Side-chain changes in a nanobody designed against a ParB/Sulfiredoxin domain-containing protein

Target, a ParB/Sulfiredoxin domain-containing protein from Actinomycetota: MDDQGRFGLETALAAAERDELAVWVGDFLASAGSDNEVLGAALAQRPHWWVGPLELELSDLERLAGPEDDALCAVDDEEWEDDIDSMEDSLGDGWAPPPLLVQYDGGRLLLQDGNHRYEAMVRAGERRGWGIVYFDVEADRDRFVADHGVSGHVPTNG

Starting nanobody, numbered sequentially along the chain: QVQLVESGGGLAKPGGSLRLSCVATGTSVRFRRAGWYRQAPGKDRELVAEISISGSTNYADSVKGRFTISRDDAKNAVYLQMSDLKSEDTAVYYCNIPRLRVAGSSSDDDDYWGQGTRVTVSS

Co-folded model of the target and the binder:
Amino acid sequence: MDDQGRFGLETALAAAERDELAVWVGDFLASAGSDNEVLGAALAQRPHWWVGPLELELSDLERLAGPEDDALCAVDDEEWEDDIDSMEDSLGDGWAPPPLLVQYDGGRLLLQDGNHRYEAMVRAGERRGWGIVYFDVEADRDRFVADHGVSGHVPTNG
Amino acid sequence: QVQLVESGGGLAKPGGSLRLSCVATGTSVRFRRAGWYRQAPGKDRELVAEISISGSTNYADSVKGRFTISRDDAKNAVYLQMSDLKSEDTAVYYCNIPRLRVAGSSSDDDDYWGQGTRVTVSS
Repeated sequence: MDDQGRFGLETALAAAERDELAVWVGDFLASAGSDNEVLGAALAQRPHWWVGPLELELSDLERLAGPEDDALCAVDDEEWEDDIDSMEDSLGDGWAPPPLLVQYDGGRLLLQDGNHRYEAMVRAGERRGWGIVYFDVEADRDRFVADHGVSGHVPTNG
Repeated sequence: QVQLVESGGGLAKPGGSLRLSCVATGTSVRFRRAGWYRQAPGKDRELVAEISISGSTNYADSVKGRFTISRDDAKNAVYLQMSDLKSEDTAVYYCNIPRLRVAGSSSDDDDYWGQGTRVTVSS
């Protein structure tokens, strides 16, 4: 199975049902589809708690970085726009992107991986997108599940 | 369990004002998306106003500039300030707090809804 079939909503859901989301996320962050080994290494240094895949309102997510915020991204700006245009076209063709990776932080939902996919979904007029939420503290995950009325299967990860 | 209790509805004249309140128990409104919907007789329920987790607001075109949604963490409440009321604002108004949908589950899980508060605008 190539990387395109390996990392999507269905494989993330299957991993969640096996309580293997952390492994799935680590593999995805190291893959060509994400190429975010710095985040993958950081997540591997300590345990985290996971919920998802969840359907999230895109306007609830905080995006902490973008090419417009970084003067060193002048060449990356053209590549960034080309990537976004390509992803937007794929969304129009029915492509289901891999879930966004979101960190819970004191009530905030911080987008940690998927900036190009997020921007493409917003430009395509999408209101919602699939995401995986991770927590630095188990009690925060448990409180989130209880407070938000999350229904259905909620994987555990310790 | 979560309960939402609306209040503040009633009879108003055109051009008047009302303030609707929604008090939540069993959950916190802090860091929650919340909204007000309304349903006139014989019509589908429609979004009136919503406030995101971050505090960003969105309004139906028919109420923009006249209605304001807000959240009060200390009182655990969501408000709808209605000004310049018109006869077409007559409806039952409902408070809403969305539930998060998990992949692989049925999409028919209901959000949290209040019982509704009636607003009547007539001369």

Every structure and binding effect described here was computed, and none was measured.

1. L100G, in the binder's CDR3, came out far behind the starting design in the prediction. The leucine had rested against F144 and H148 in a target helix, and the mutant could not be placed reliably on the target. Glycine removes the side chain and loosens the backbone, either of which could have unsettled the loop.

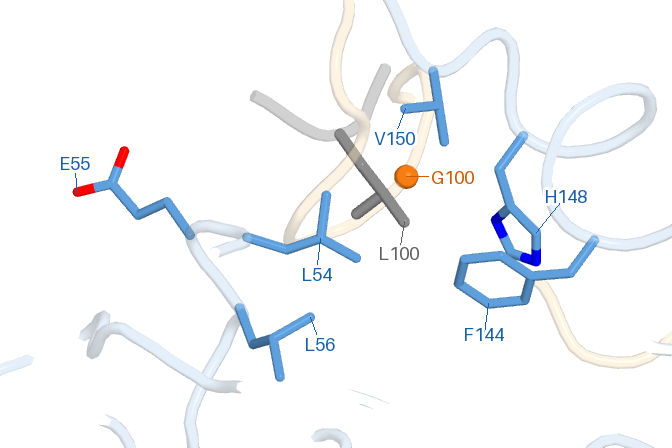
L100G overlaid on the earlier pose near target L54, F144 and H148, with the old side chain gray, the new one orange and target residues blue. These views use one predicted model apiece and draw its polar contacts as dashes; the discussion ignores those that don't recur across predictions.

2. L100R was predicted to bind far more weakly than the starting design, again without a dependable pose. Arginine is long enough to reach target F144 and H148, but its charged tip is costly to bury. Taken with glycine, this suggested that the site needed nonpolar bulk.

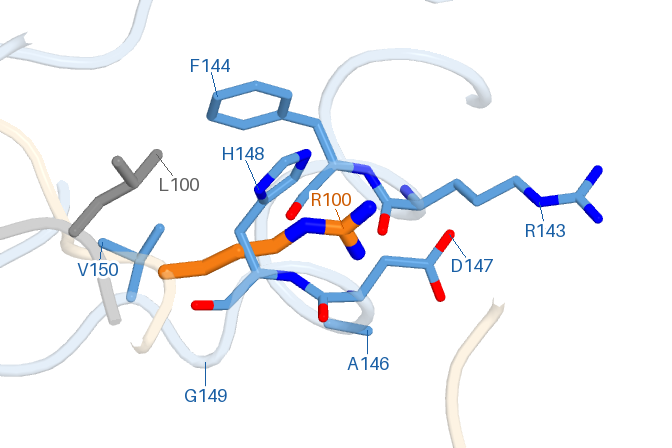
L100R overlaid on the earlier pose near target F144, D147 and H148.

3. The CDR2 substitution E50P was expected to reduce affinity. The glutamate had formed a salt bridge with target R127, whereas proline made no lasting contact. New packing of binder R32 on target D147 did not compensate. The lost charge pair was a likely cause, though proline may also have strained the backbone.

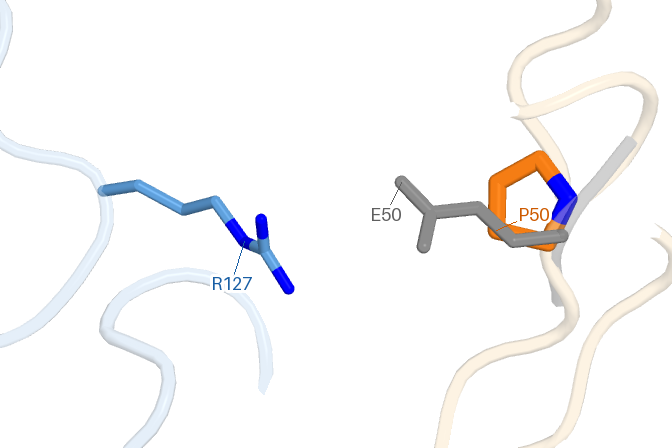
E50P beside target R127.

4. Together, R32W in CDR1 and I53F in CDR2 came out behind in the prediction. Tryptophan kept the hydrogen bond to the target's D147 backbone and packed on D147 and H148, but lacked arginine's hydrogen bond to H148. Phenylalanine kept its hold on target D60 and reached G107 and L109. Meanwhile, binder R33 lost its hydrogen bond to target S59 and its salt bridge with D60. Extra packing apparently did not repay the polar losses, but neither substitution could be blamed individually.

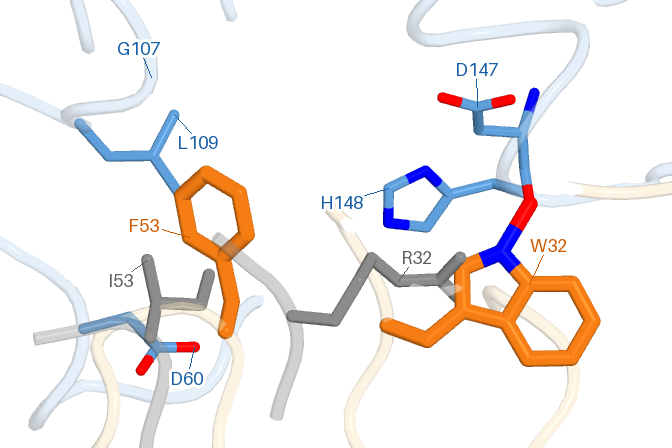
R32W and I53F with target D60, G107, L109, D147 and H148.

5. A mutant combining R33F in CDR1 with S52R in CDR2 was predicted to bind much more weakly. Binder R33 had lain against target E57, hydrogen-bonded to S59 and paired with D60, while S52 only grazed S59 and D60. No trustworthy pose emerged. Phenylalanine cannot supply those polar bonds, and an arginine at 52 may have crowded the site.

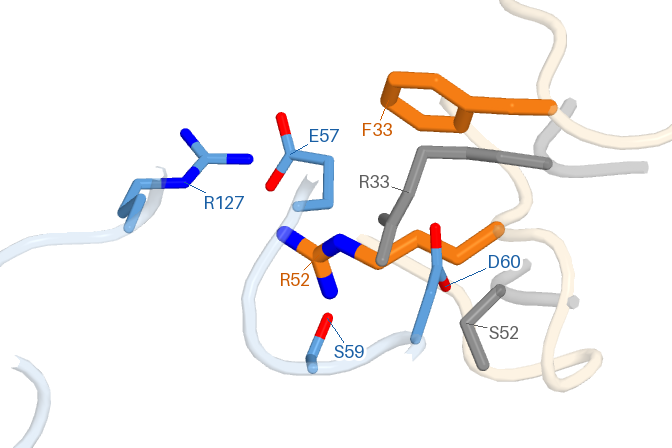
R33F and S52R near target E57, S59, D60 and R127.

6. S54N in CDR2, paired with R99L in CDR3, was expected to enhance affinity. Serine had only brushed target S59, but asparagine hydrogen-bonded to its backbone and packed against E62, as suits a longer polar side chain. Leucine settled against target G149, where arginine had made only glancing contact with H148 and G149. Either change could have supplied the gain, and both entered the new baseline.

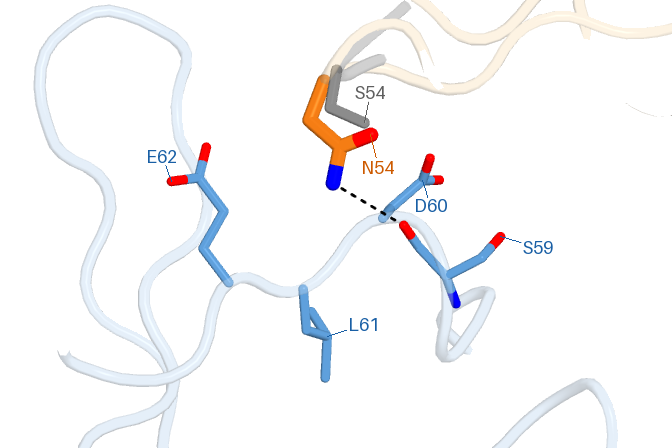
S54N with target S59, D60, L61 and E62.

7. R33I in CDR1 with S107Y in CDR3 fell far behind the baseline in the prediction, and its position on the target was uncertain. Isoleucine could not reproduce arginine's bonds to target S59 and D60, while tyrosine added bulk where serine had scarcely met target S151. Sharing the loss of R33 with mutant 5 made that the likelier cause, although it was never tested alone.

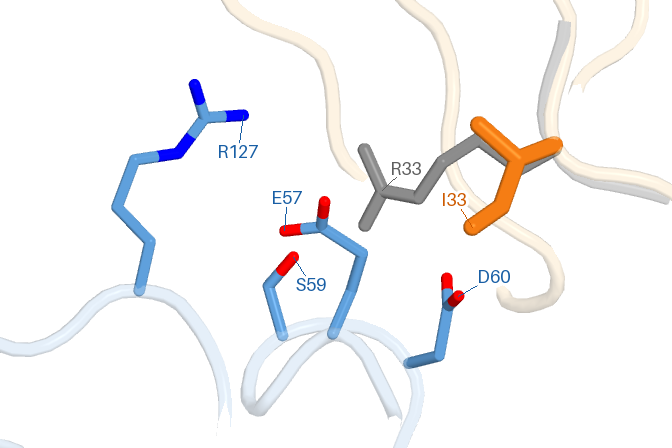
R33I overlaid on the earlier pose near target E57, S59, D60 and R127.

8. I53V, in CDR2, came out about level in the prediction, so the baseline kept isoleucine. Valine preserved the backbone hydrogen bond and packing with target D60 but no longer reached L109, a contact that therefore seemed dispensable.

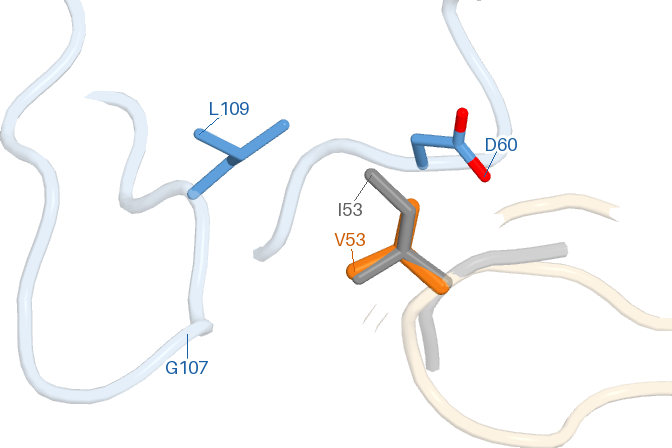
I53V with target D60, G107 and L109.

9. Predicted affinity was also essentially unchanged by L99I in CDR3, which was not kept. Isoleucine packed on target G149 as leucine had and added S151, while binder R101 lost its packing on target W130. The site appeared to accept either branching pattern.

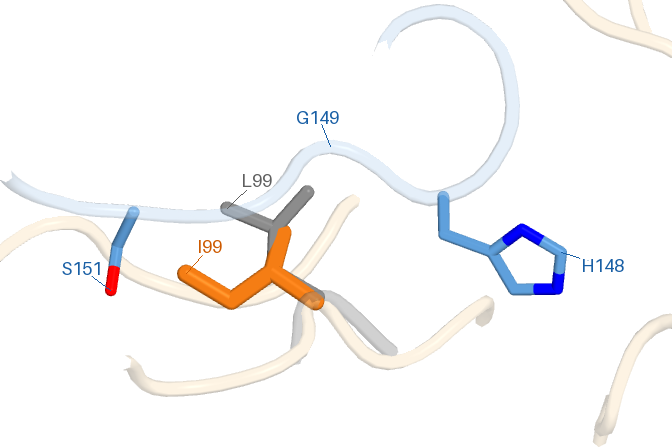
L99I with target H148, G149 and S151.

10. With A103I in CDR3, the nanobody was predicted to bind more weakly. Alanine had packed on target P53 and W130 and made a backbone-to-backbone hydrogen bond with P53. Isoleucine kept W130 and reached L9 and L13, but lost P53. Binder R101 also gave up its salt bridge to target E55 and its packing on W130, and binder V102 left target L54. The larger side chain probably pushed the loop away from the target's strand.

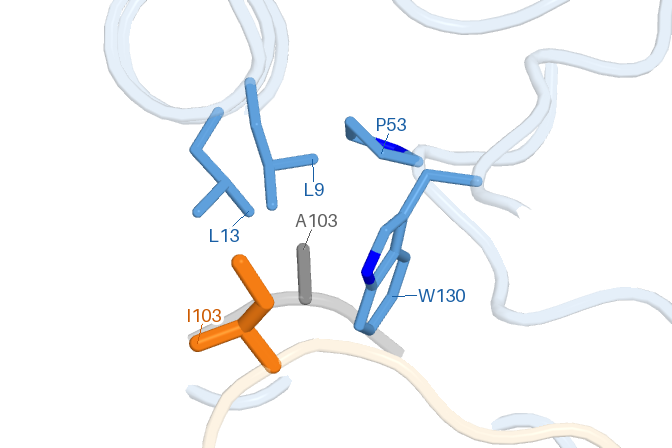
A103I with target L9, L13, P53 and W130.

11. P98R, in CDR3, was expected to reduce affinity sharply and yielded no convincing pose. Proline had hardly touched target H148, so lost contacts did not explain the result. Its rigid ring may have shaped the loop, or the added positive charge may have been unwelcome near target R127.

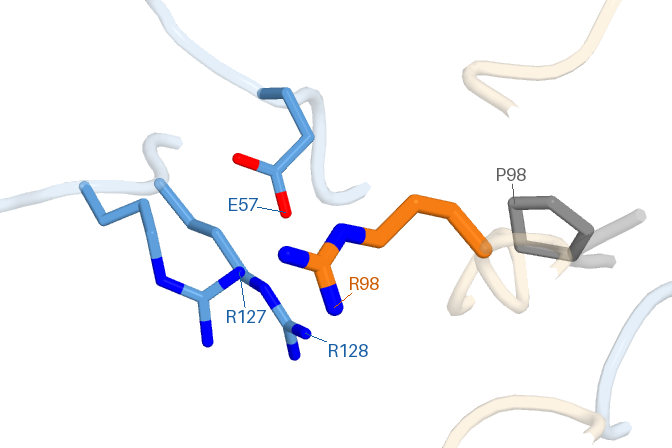
P98R near target E57, R127 and R128.

12. L100R, now made on the baseline carrying N54 and L99, again came out far behind in the prediction. Here leucine had packed on target L54 as well as F144 and H148, and the arginine mutant had no reliable placement. The repeat supported the inference that this largely nonpolar site rejected charge.

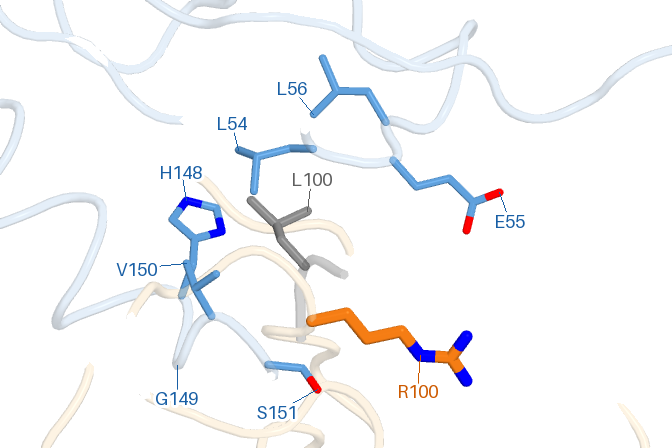
L100R overlaid on the earlier pose near target L54, L56, H148 and V150.

13. The G104A mutant, altered in CDR3, was predicted to bind more weakly. Glycine had just skimmed target L13, and alanine only skimmed L13 and E17, while binder L100 lost contact with target L54. These small shifts explained little; the loop may have needed a backbone conformation that glycine adopts more easily.

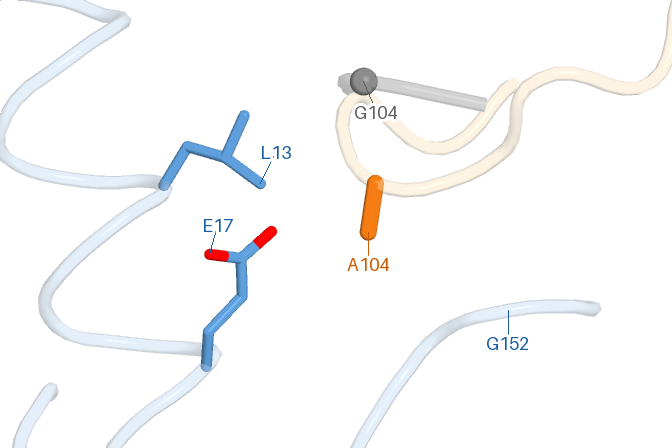
G104A near target L13, E17 and G152.

14. V102Y, in CDR3, came out ahead in the prediction and became the baseline. Valine had packed on target L54 and V150. Tyrosine left V150 but kept L54 and spread across L13, G52, P53 and H153, suggesting that its ring filled space valine could not. Binder L100 lost its packing on target L54 but gained a backbone-to-backbone hydrogen bond with H148.

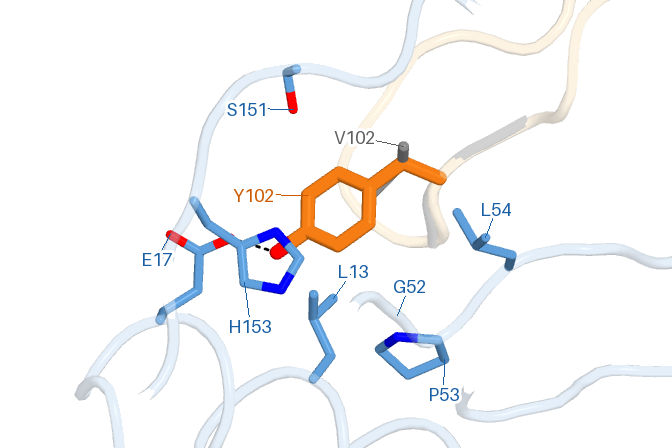
V102Y with target L13, G52, P53, L54 and H153.

15. S52T and I53V, both in CDR2, were together expected to enhance affinity and were carried forward. Threonine, like serine, made only light contact with target S59 and D60. Valine retained the hydrogen bond and packing with D60 and gave up L109. The contacts did not explain the gain. The neutral result for I53V on an earlier baseline pointed toward threonine or the combination, but S52T was never tested alone.

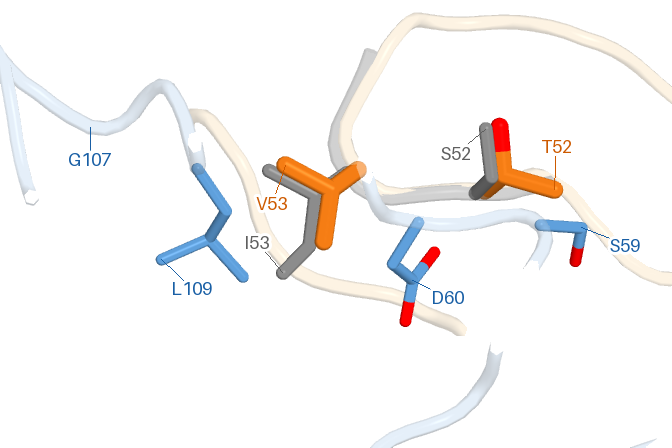
S52T and I53V with target S59, D60, G107 and L109.

Mutant 15 was the best design overall. It carried S52T, I53V, S54N, R99L and V102Y, had a confidently modelled interface, and was predicted to bind far more tightly than the starting nanobody.

Final sequence: QVQLVESGGGLAKPGGSLRLSCVATGTSVRFRRAGWYRQAPGKDRELVAEITVNGSTNYADSVKGRFTISRDDAKNAVYLQMSDLKSEDTAVYYCNIPLLRYAGSSSDDDDYWGQGTRVTVSS

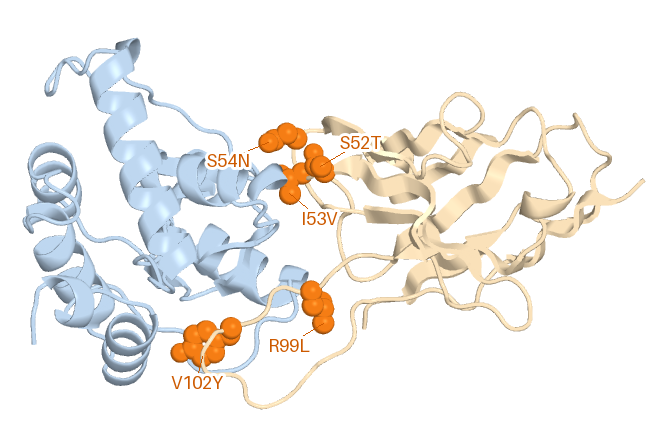
The final complex, with the target pale blue, the binder pale orange and side chains that differ from the start as orange spheres.

Against this target, the predictions favored a CDR3 that combined nonpolar packing with backbone hydrogen bonds. Binder position 100 was best as leucine against target F144 and H148, position 102 as tyrosine across L13, P53, L54 and H153, and position 103 as a small alanine against P53 and W130. Between them, binder R101, never substituted, paired with target E55 through both backbone and charge. Leucine or isoleucine served at 99, and proline at 98 and glycine at 104 were worth keeping.

Elsewhere, the favored designs kept polar partners for the target: binder R32 for D147 and H148, R33 for S59 and D60, and E50 for R127. They also had a modest branched side chain at 53 against target D60, and asparagine at 54 bonding to the nearby target backbone, at D60 in the final model. The support for 32, 33 and 54 came from combined substitutions and was less direct. The predictions argued against glycine or arginine at 100, arginine at 98, extra bulk at 103 or 104, and trading these polar partners for nonpolar side chains.